Binder design against a Maribellus cyclase

A phenylalanine on one of the target's helices lies at the center of this site, between neighboring helical residues and the nonpolar side chains of a sheet. The target is a cyclase from Maribellus, possibly a single domain of it, and the binder is an 89-residue miniprotein. All structures and outcomes here are computed predictions, with no experimental check.

Target sequence: MIASFVKHKVDNFEAWKKVYEEFSKVRKEKGVIGASVLQEISDPETVIVVHEFDNLDVASRFFESEELKNAMKNAGVQGQPEIWIGNVKERTPF

Starting binder: GKIVRYRLRIEKTDGSELVITIPINLEGGDFYLIFMIYVRVILLMLGSDKNLTKENRKRVADFLEEIMKDLGIDDPRLKEAIREFEEQQ

Here is the predicted structure of the unmutated complex.
Amino acid sequence: MIASFVKHKVDNFEAWKKVYEEFSKVRKEKGVIGASVLQEISDPETVIVVHEFDNLDVASRFFESEELKNAMKNAGVQGQPEIWIGNVKERTPF
Amino acid sequence: GKIVRYRLRIEKTDGSELVITIPINLEGGDFYLIFMIYVRVILLMLGSDKNLTKENRKRVADFLEEIMKDLGIDDPRLKEAIREFEEQQ
Repeated sequence: MIASFVKHKVDNFEAWKKVYEEFSKVRKEKGVIGASVLQEISDPETVIVVHEFDNLDVASRFFESEELKNAMKNAGVQGQPEIWIGNVKERTPF
Repeated sequence: GKIVRYRLRIEKTDGSELVITIPINLEGGDFYLIFMIYVRVILLMLGSDKNLTKENRKRVADFLEEIMKDLGIDDPRLKEAIREFEEQQ
């Protein structure tokens, strides 16, 4: 299982969040099996989006999809992303 | 493992600095897919950045294409995406 972490700025968090919520069906259809949205504590316009995928092939197809590209146009995302990709080795509630 | 870090630094029109770092594990069997994900995310985010000049976009495109050559990646769809980014406004 793969997790991607993408940190970026947005013009307005609430506006971005609405676009993100509207994209939920497409995320599921494109193989996202888990998602978390973090708002940076010290900067309300900085978002960390966590997506989980079964494997790297599924993740790659999601990030190259036209649906994601089109959604990003309306989301008010600013450049200069920070990206981490890792294998999920452990998930525990505590 | 052998990790190579590809790094680009660019000064944007507002005086701020763009730093791109792409870590690749050359002994990983998945470095092609990992690189693809990095490129797709980079192009998505920078495509909306109004503070990048045409010269800035060319430097990003050249940087990504040089990594493709170094890694032995020949992917026409990826080259097209990079070229489209370079040719944007």

That phenylalanine is F63. The binder lays its first helix across it, reaching from target L56 at one end to target M72 and the V77 to P81 loop at the other. Each candidate alters the current lead, initially the starting binder, and is compared with it.

Candidate 1. Changing L to Q at position 44, in the binder's first helix, is predicted to weaken the association with the target. The leucine rests against target L68, K69 and M72. Glutamine hydrogen bonds to the backbone of target F63 but gives up M72, and binder V41 loses target V6. The new bond probably does not repay the lost nonpolar contact.

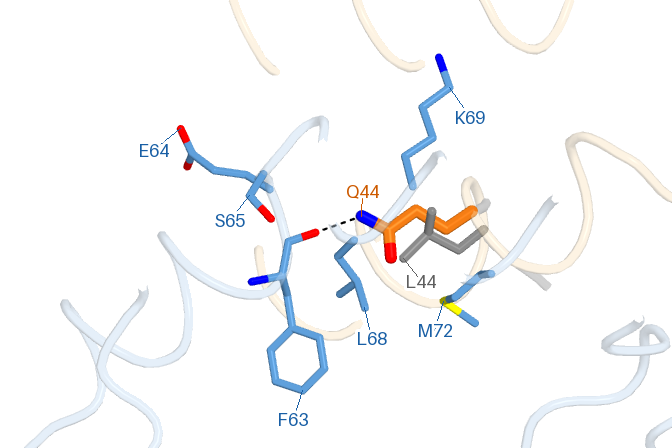
L to Q at position 44 beside target F63, L68, K69 and M72, with the old side chain in gray, the new one in orange and target residues in blue. Each close-up shows one of several predicted models, with close polar atoms joined by dashes; the text counts only contacts that most of the models share.

Candidate 2. Changing I to D at position 34, earlier in that helix, seems to diminish predicted affinity sharply. Isoleucine touches target L56, whereas the aspartate variant cannot be placed reliably on the target. A charge beside that leucine is plausibly costly, and aspartate is also a poor helix former.

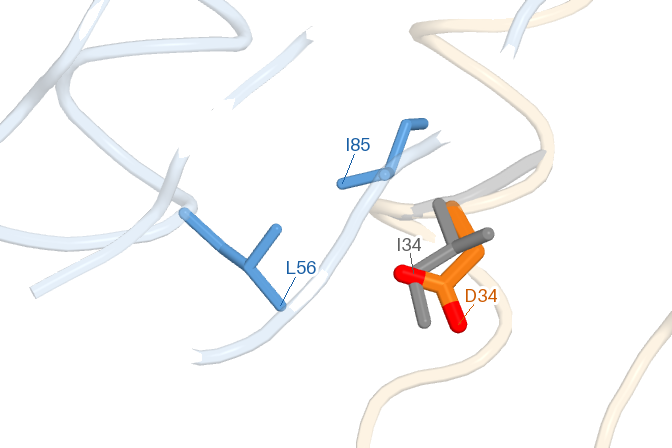
I to D at position 34, laid onto the earlier design's pose, with target L56 and I85.

Candidate 3. With L changed to E at position 18, on its second strand, the binder is expected to bind about as tightly. Leucine leans on target Q80, and glutamate instead hydrogen bonds to that residue's backbone. This polar loop seems to accept either kind of contact. The lead keeps its leucine.

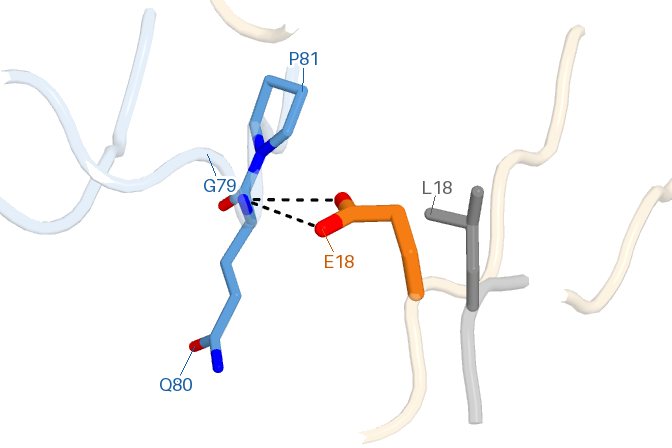
L to E at position 18, with target G79, Q80 and P81.

Candidate 4. If L is changed to R at position 44, the binder is predicted to bind much worse. The model finds no dependable arrangement to replace leucine's contacts with target L68, K69 and M72. Arginine would bring a positive charge to a largely nonpolar patch next to a lysine, which may explain the loss.

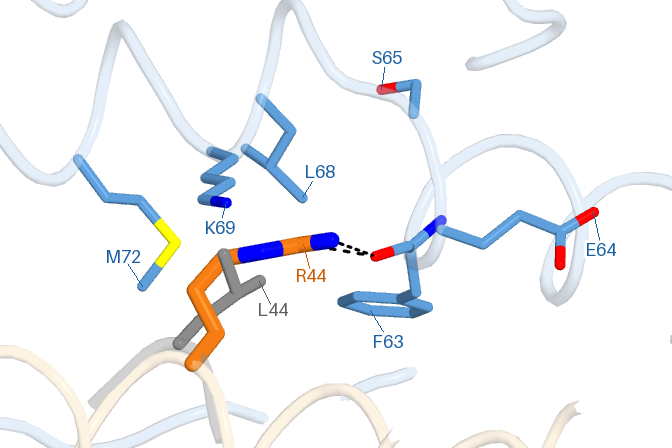
L to R at position 44, with target F63, L68, K69 and M72.

Candidate 5. Changing I to S at position 37, in the first helix, greatly weakens the modelled association. Isoleucine sits among target A59, S60, F63 and I85, and with serine the binder's placement becomes uncertain. A small polar side chain probably leaves this mostly hydrophobic hollow unfilled.

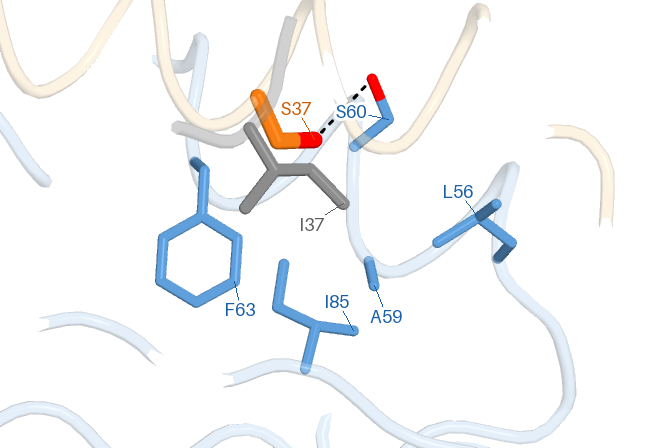
I to S at position 37, with target L56, A59, S60, F63 and I85.

Candidate 6. Four changes, N to D at position 25, D to E at 30, I to T at 34 and R to Y at 40, seem to leave predicted affinity intact. Binder position 25 makes no lasting contact either way, and 30 and 34 still touch target L56. Tyrosine at 40 stays against target F63 and E64 without arginine's salt bridge to E64. That bridge may be dispensable, though the changes could offset one another. None is carried forward.

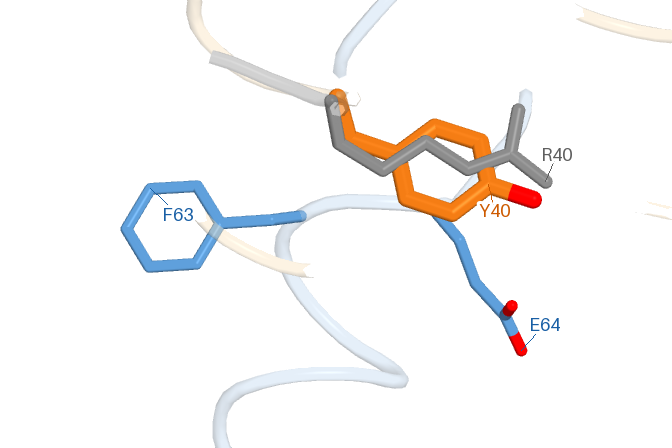
R to Y at position 40, with target F63 and E64.

Candidate 7. With L changed to H at position 46, late in the first helix, the binder is expected to bind less tightly. Leucine only grazes target G79, yet the histidine variant has no reliable placement. So slight a contact does not explain the result.

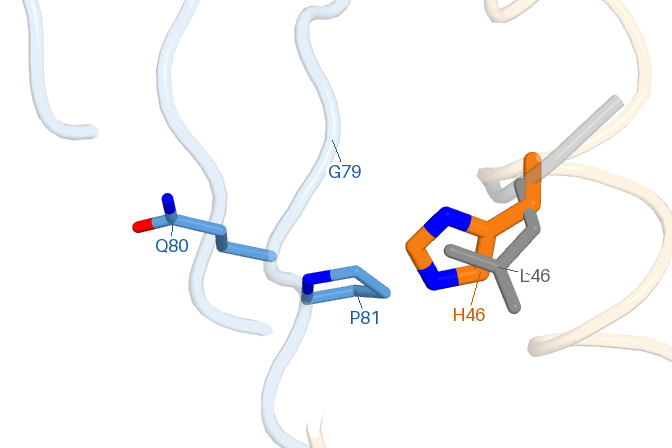
L to H at position 46, with target G79, Q80 and P81.

Candidate 8. Given K to E at position 12, Y to S at 38, V to I at 41 and L to A at 44, the binder is predicted to bind worse. Its position on the target is no longer well defined. In the lead, binder K12 has no stable contact, Y38 covers target I83 and I85, and V41 meets target V6, F63 and I83. Shrinking both 38 and 44 removes much hydrophobic surface, a plausible cause, but no single change can be blamed.

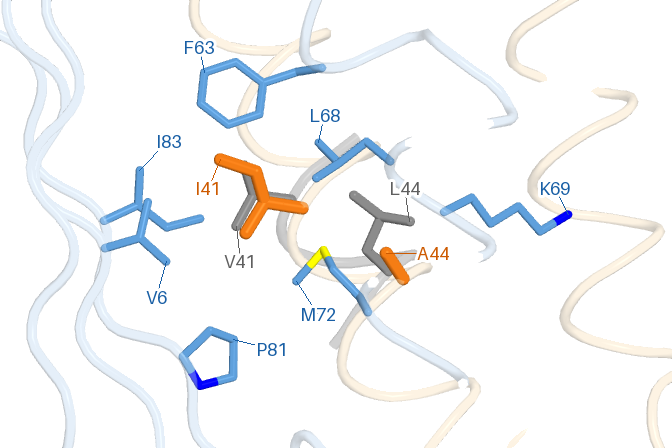
V to I at position 41 and L to A at position 44, with target V6, F63, L68, K69, M72, P81 and I83.

Candidate 9. Changing I to V at position 37 is predicted to strengthen the association. Valine keeps isoleucine's partners and adds target L56. Further along, binder M45, L46 and D49 gain target V6, P81 and G79 respectively, while binder L18 loses target Q80 and M45 loses target V77. Set beside the serine result, this suggests that the hollow wants a nonpolar side chain, with a slightly smaller one letting the helix settle better. This becomes the current lead.

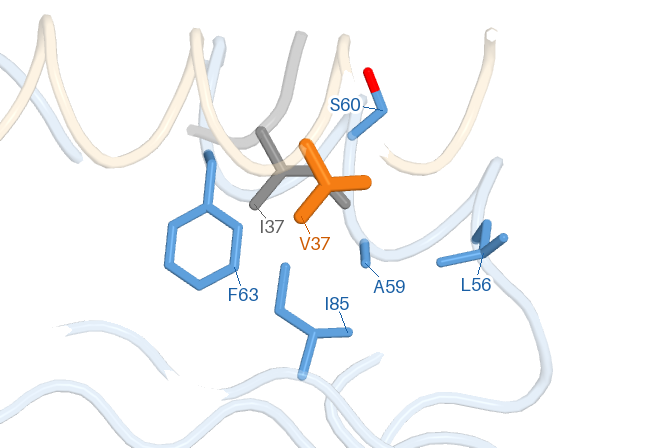
I to V at position 37, with target L56, A59, S60, F63 and I85.

Candidate 10. Changing Y to K at position 38, in the first helix, seems to reduce predicted affinity severely. Tyrosine covers target I83 and I85, but lysine reaches only I85, and binder M45 loses target V6. A new salt bridge between binder E84 and target K69 does not make up the difference. A thin, charged side chain is probably poor cover for these strand isoleucines.

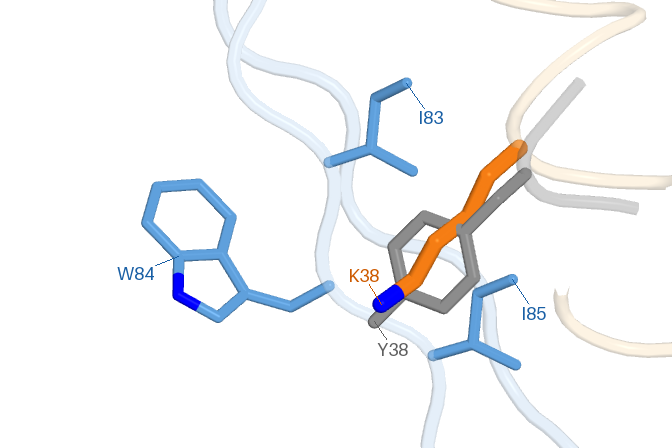
Y to K at position 38, with target I83, W84 and I85.

Candidate 11. With V changed to I at position 41, the binder is expected to bind more tightly. Its partners remain target V6, F63 and I83, although binder V37 loses touch with F63. The added methyl group may fill this hydrophobic space more completely. The change also appeared in candidate 8, where its companions may have masked a benefit. It is carried forward.

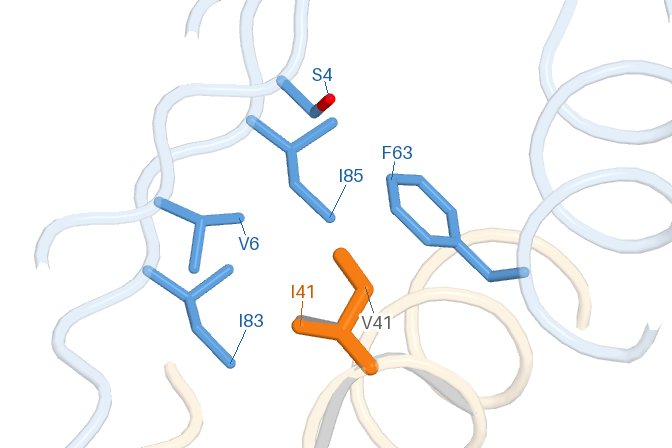
V to I at position 41, with target S4, V6, F63, I83 and I85.

Candidate 12. If this newer lead has L changed to Q at position 44, it is predicted to bind far worse. Glutamine hydrogen bonds to the backbone of target F63 and S65 and touches F63, L68 and K69. It again gives up target M72, and binder I34 loses target L56. The repeat suggests that hydrogen bonds here cannot replace leucine's nonpolar fit.

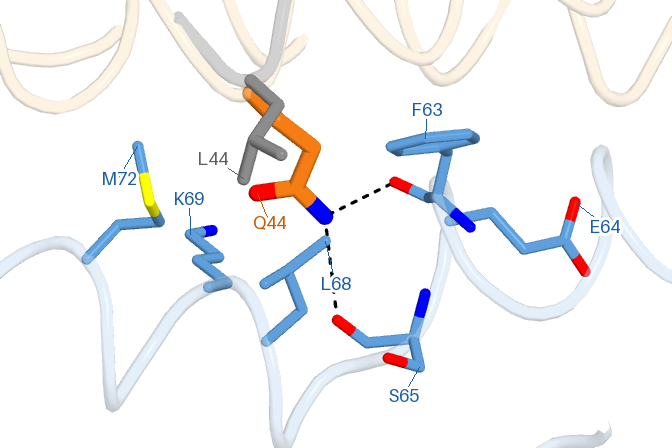
L to Q at position 44, with target F63, S65, L68, K69 and M72.

Candidate 13. Changing S to W at position 48, in the loop after the first helix, strengthens the computed association. Serine only brushes target M72 and V77. Tryptophan lies against target M72 and K73 and hydrogen bonds to the backbone of K69, while binder K12 gains a bond to the backbone of target Q78. The broad ring probably helps by covering surface that serine leaves open. This is the new lead.

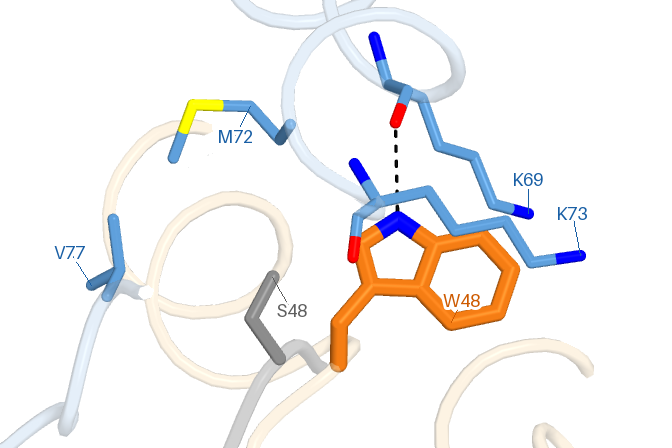
S to W at position 48, with target K69, M72, K73 and V77.

Candidate 14. Changing K to A at position 12, M to R at 36, L to Y at 46 and W to Q at 48 appears to leave predicted affinity much as it is. Arginine, replacing a methionine that hardly reaches target S60, hydrogen bonds to it and forms a salt bridge with target D57. Tyrosine adds target Q80 to the P81 contact. Glutamine touches target M72 and V77 but lacks tryptophan's contacts with K69 and K73. The binder's hydrogen bonds from positions 12 and 16 to target Q78 and Q80 also go. Gains and losses may cancel, and the lead stands.

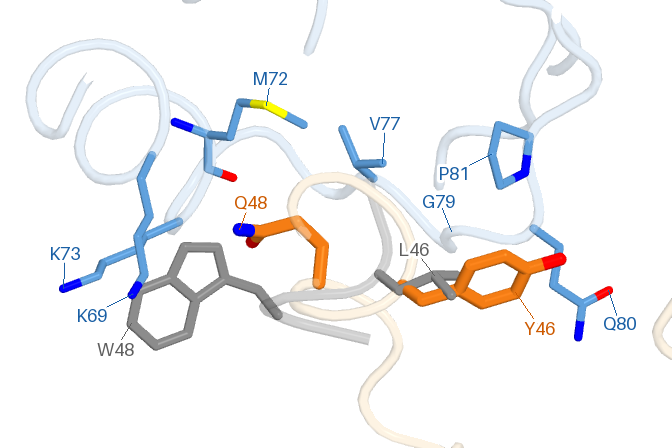
W to Q at position 48 and L to Y at position 46, with target K69, M72, K73, V77, Q80 and P81.

Candidate 15. With A changed to K at position 81, in its third helix, the binder is expected to bind less tightly. Alanine makes no persistent contact, whereas lysine forms a salt bridge with target E66. Binder R40 gains hydrogen bonds to target S60, and binder V37 loses target L56. The helix may shift unfavorably, but the contacts do not clearly account for the outcome.

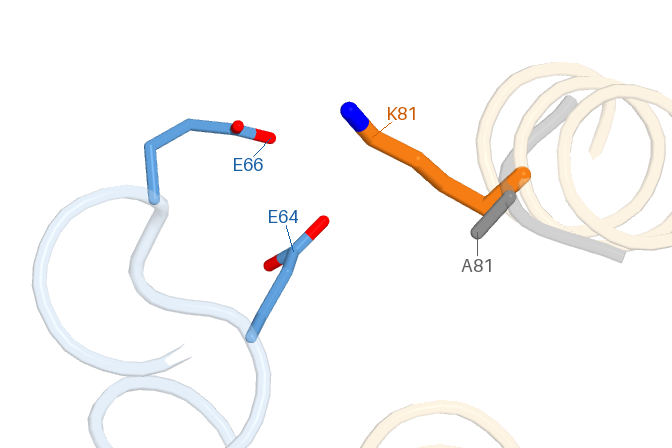
A to K at position 81, with target E64 and E66.

Candidate 16. Given D to E at position 30, I to V at 34, R to L at 40 and R to E at 59, the binder is predicted to bind better. Glutamate 30 meets target L56 more fully, position 34 still only skims it, and 59 has no steady contact. Leucine 40 gives up the salt bridge to target E64 and lies against S60, F63 and E64. Binder M36 and R77 both gain target S60, though R77 also nears the like-charged target R61. Nonpolar cover beside F63 may help, but the four changes cannot be separated. All are kept.

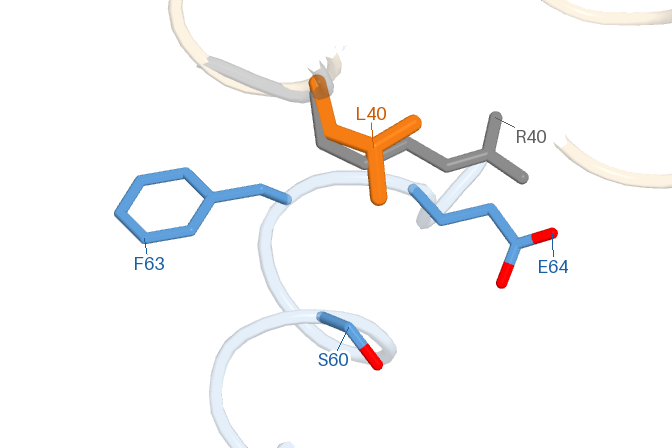
R to L at position 40, with target S60, F63 and E64.

Candidate 16 is the best design overall and is predicted to bind far better than the start, with a confidently modelled interface. It carries E30, V34, V37, L40, I41, W48 and E59.

Final binder: GKIVRYRLRIEKTDGSELVITIPINLEGGEFYLVFMVYVLIILLMLGWDKNLTKENRKEVADFLEEIMKDLGIDDPRLKEAIREFEEQQ

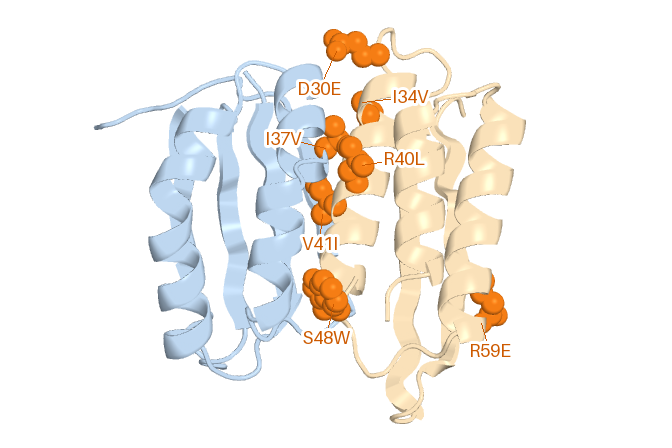
The final complex, with the target in pale blue, the binder in pale orange and side chains that differ from the start as orange spheres.

The predictions favor a helix that presents a closely fitted hydrophobic face to target F63 and its surroundings. On the binder, that means valine at 37 beside target A59 and I85, tyrosine at 38 over I83 and I85, isoleucine at 41 against V6 and F63, and leucine at 44 against L68 and M72. Binder M45, never varied, continues this face toward target H8 and P81. Tryptophan at 48 extends it over target M72 and K73, and leucine at 40 belongs to the best combination. The edge near target Q80 tolerates a polar partner at binder position 18.

The predictions disfavor polar or charged replacements at binder positions 37, 38 and 44, along with aspartate at 34, histidine at 46 and lysine at 81. A new hydrogen bond or salt bridge is not enough to justify a change here, especially when it costs nonpolar contact.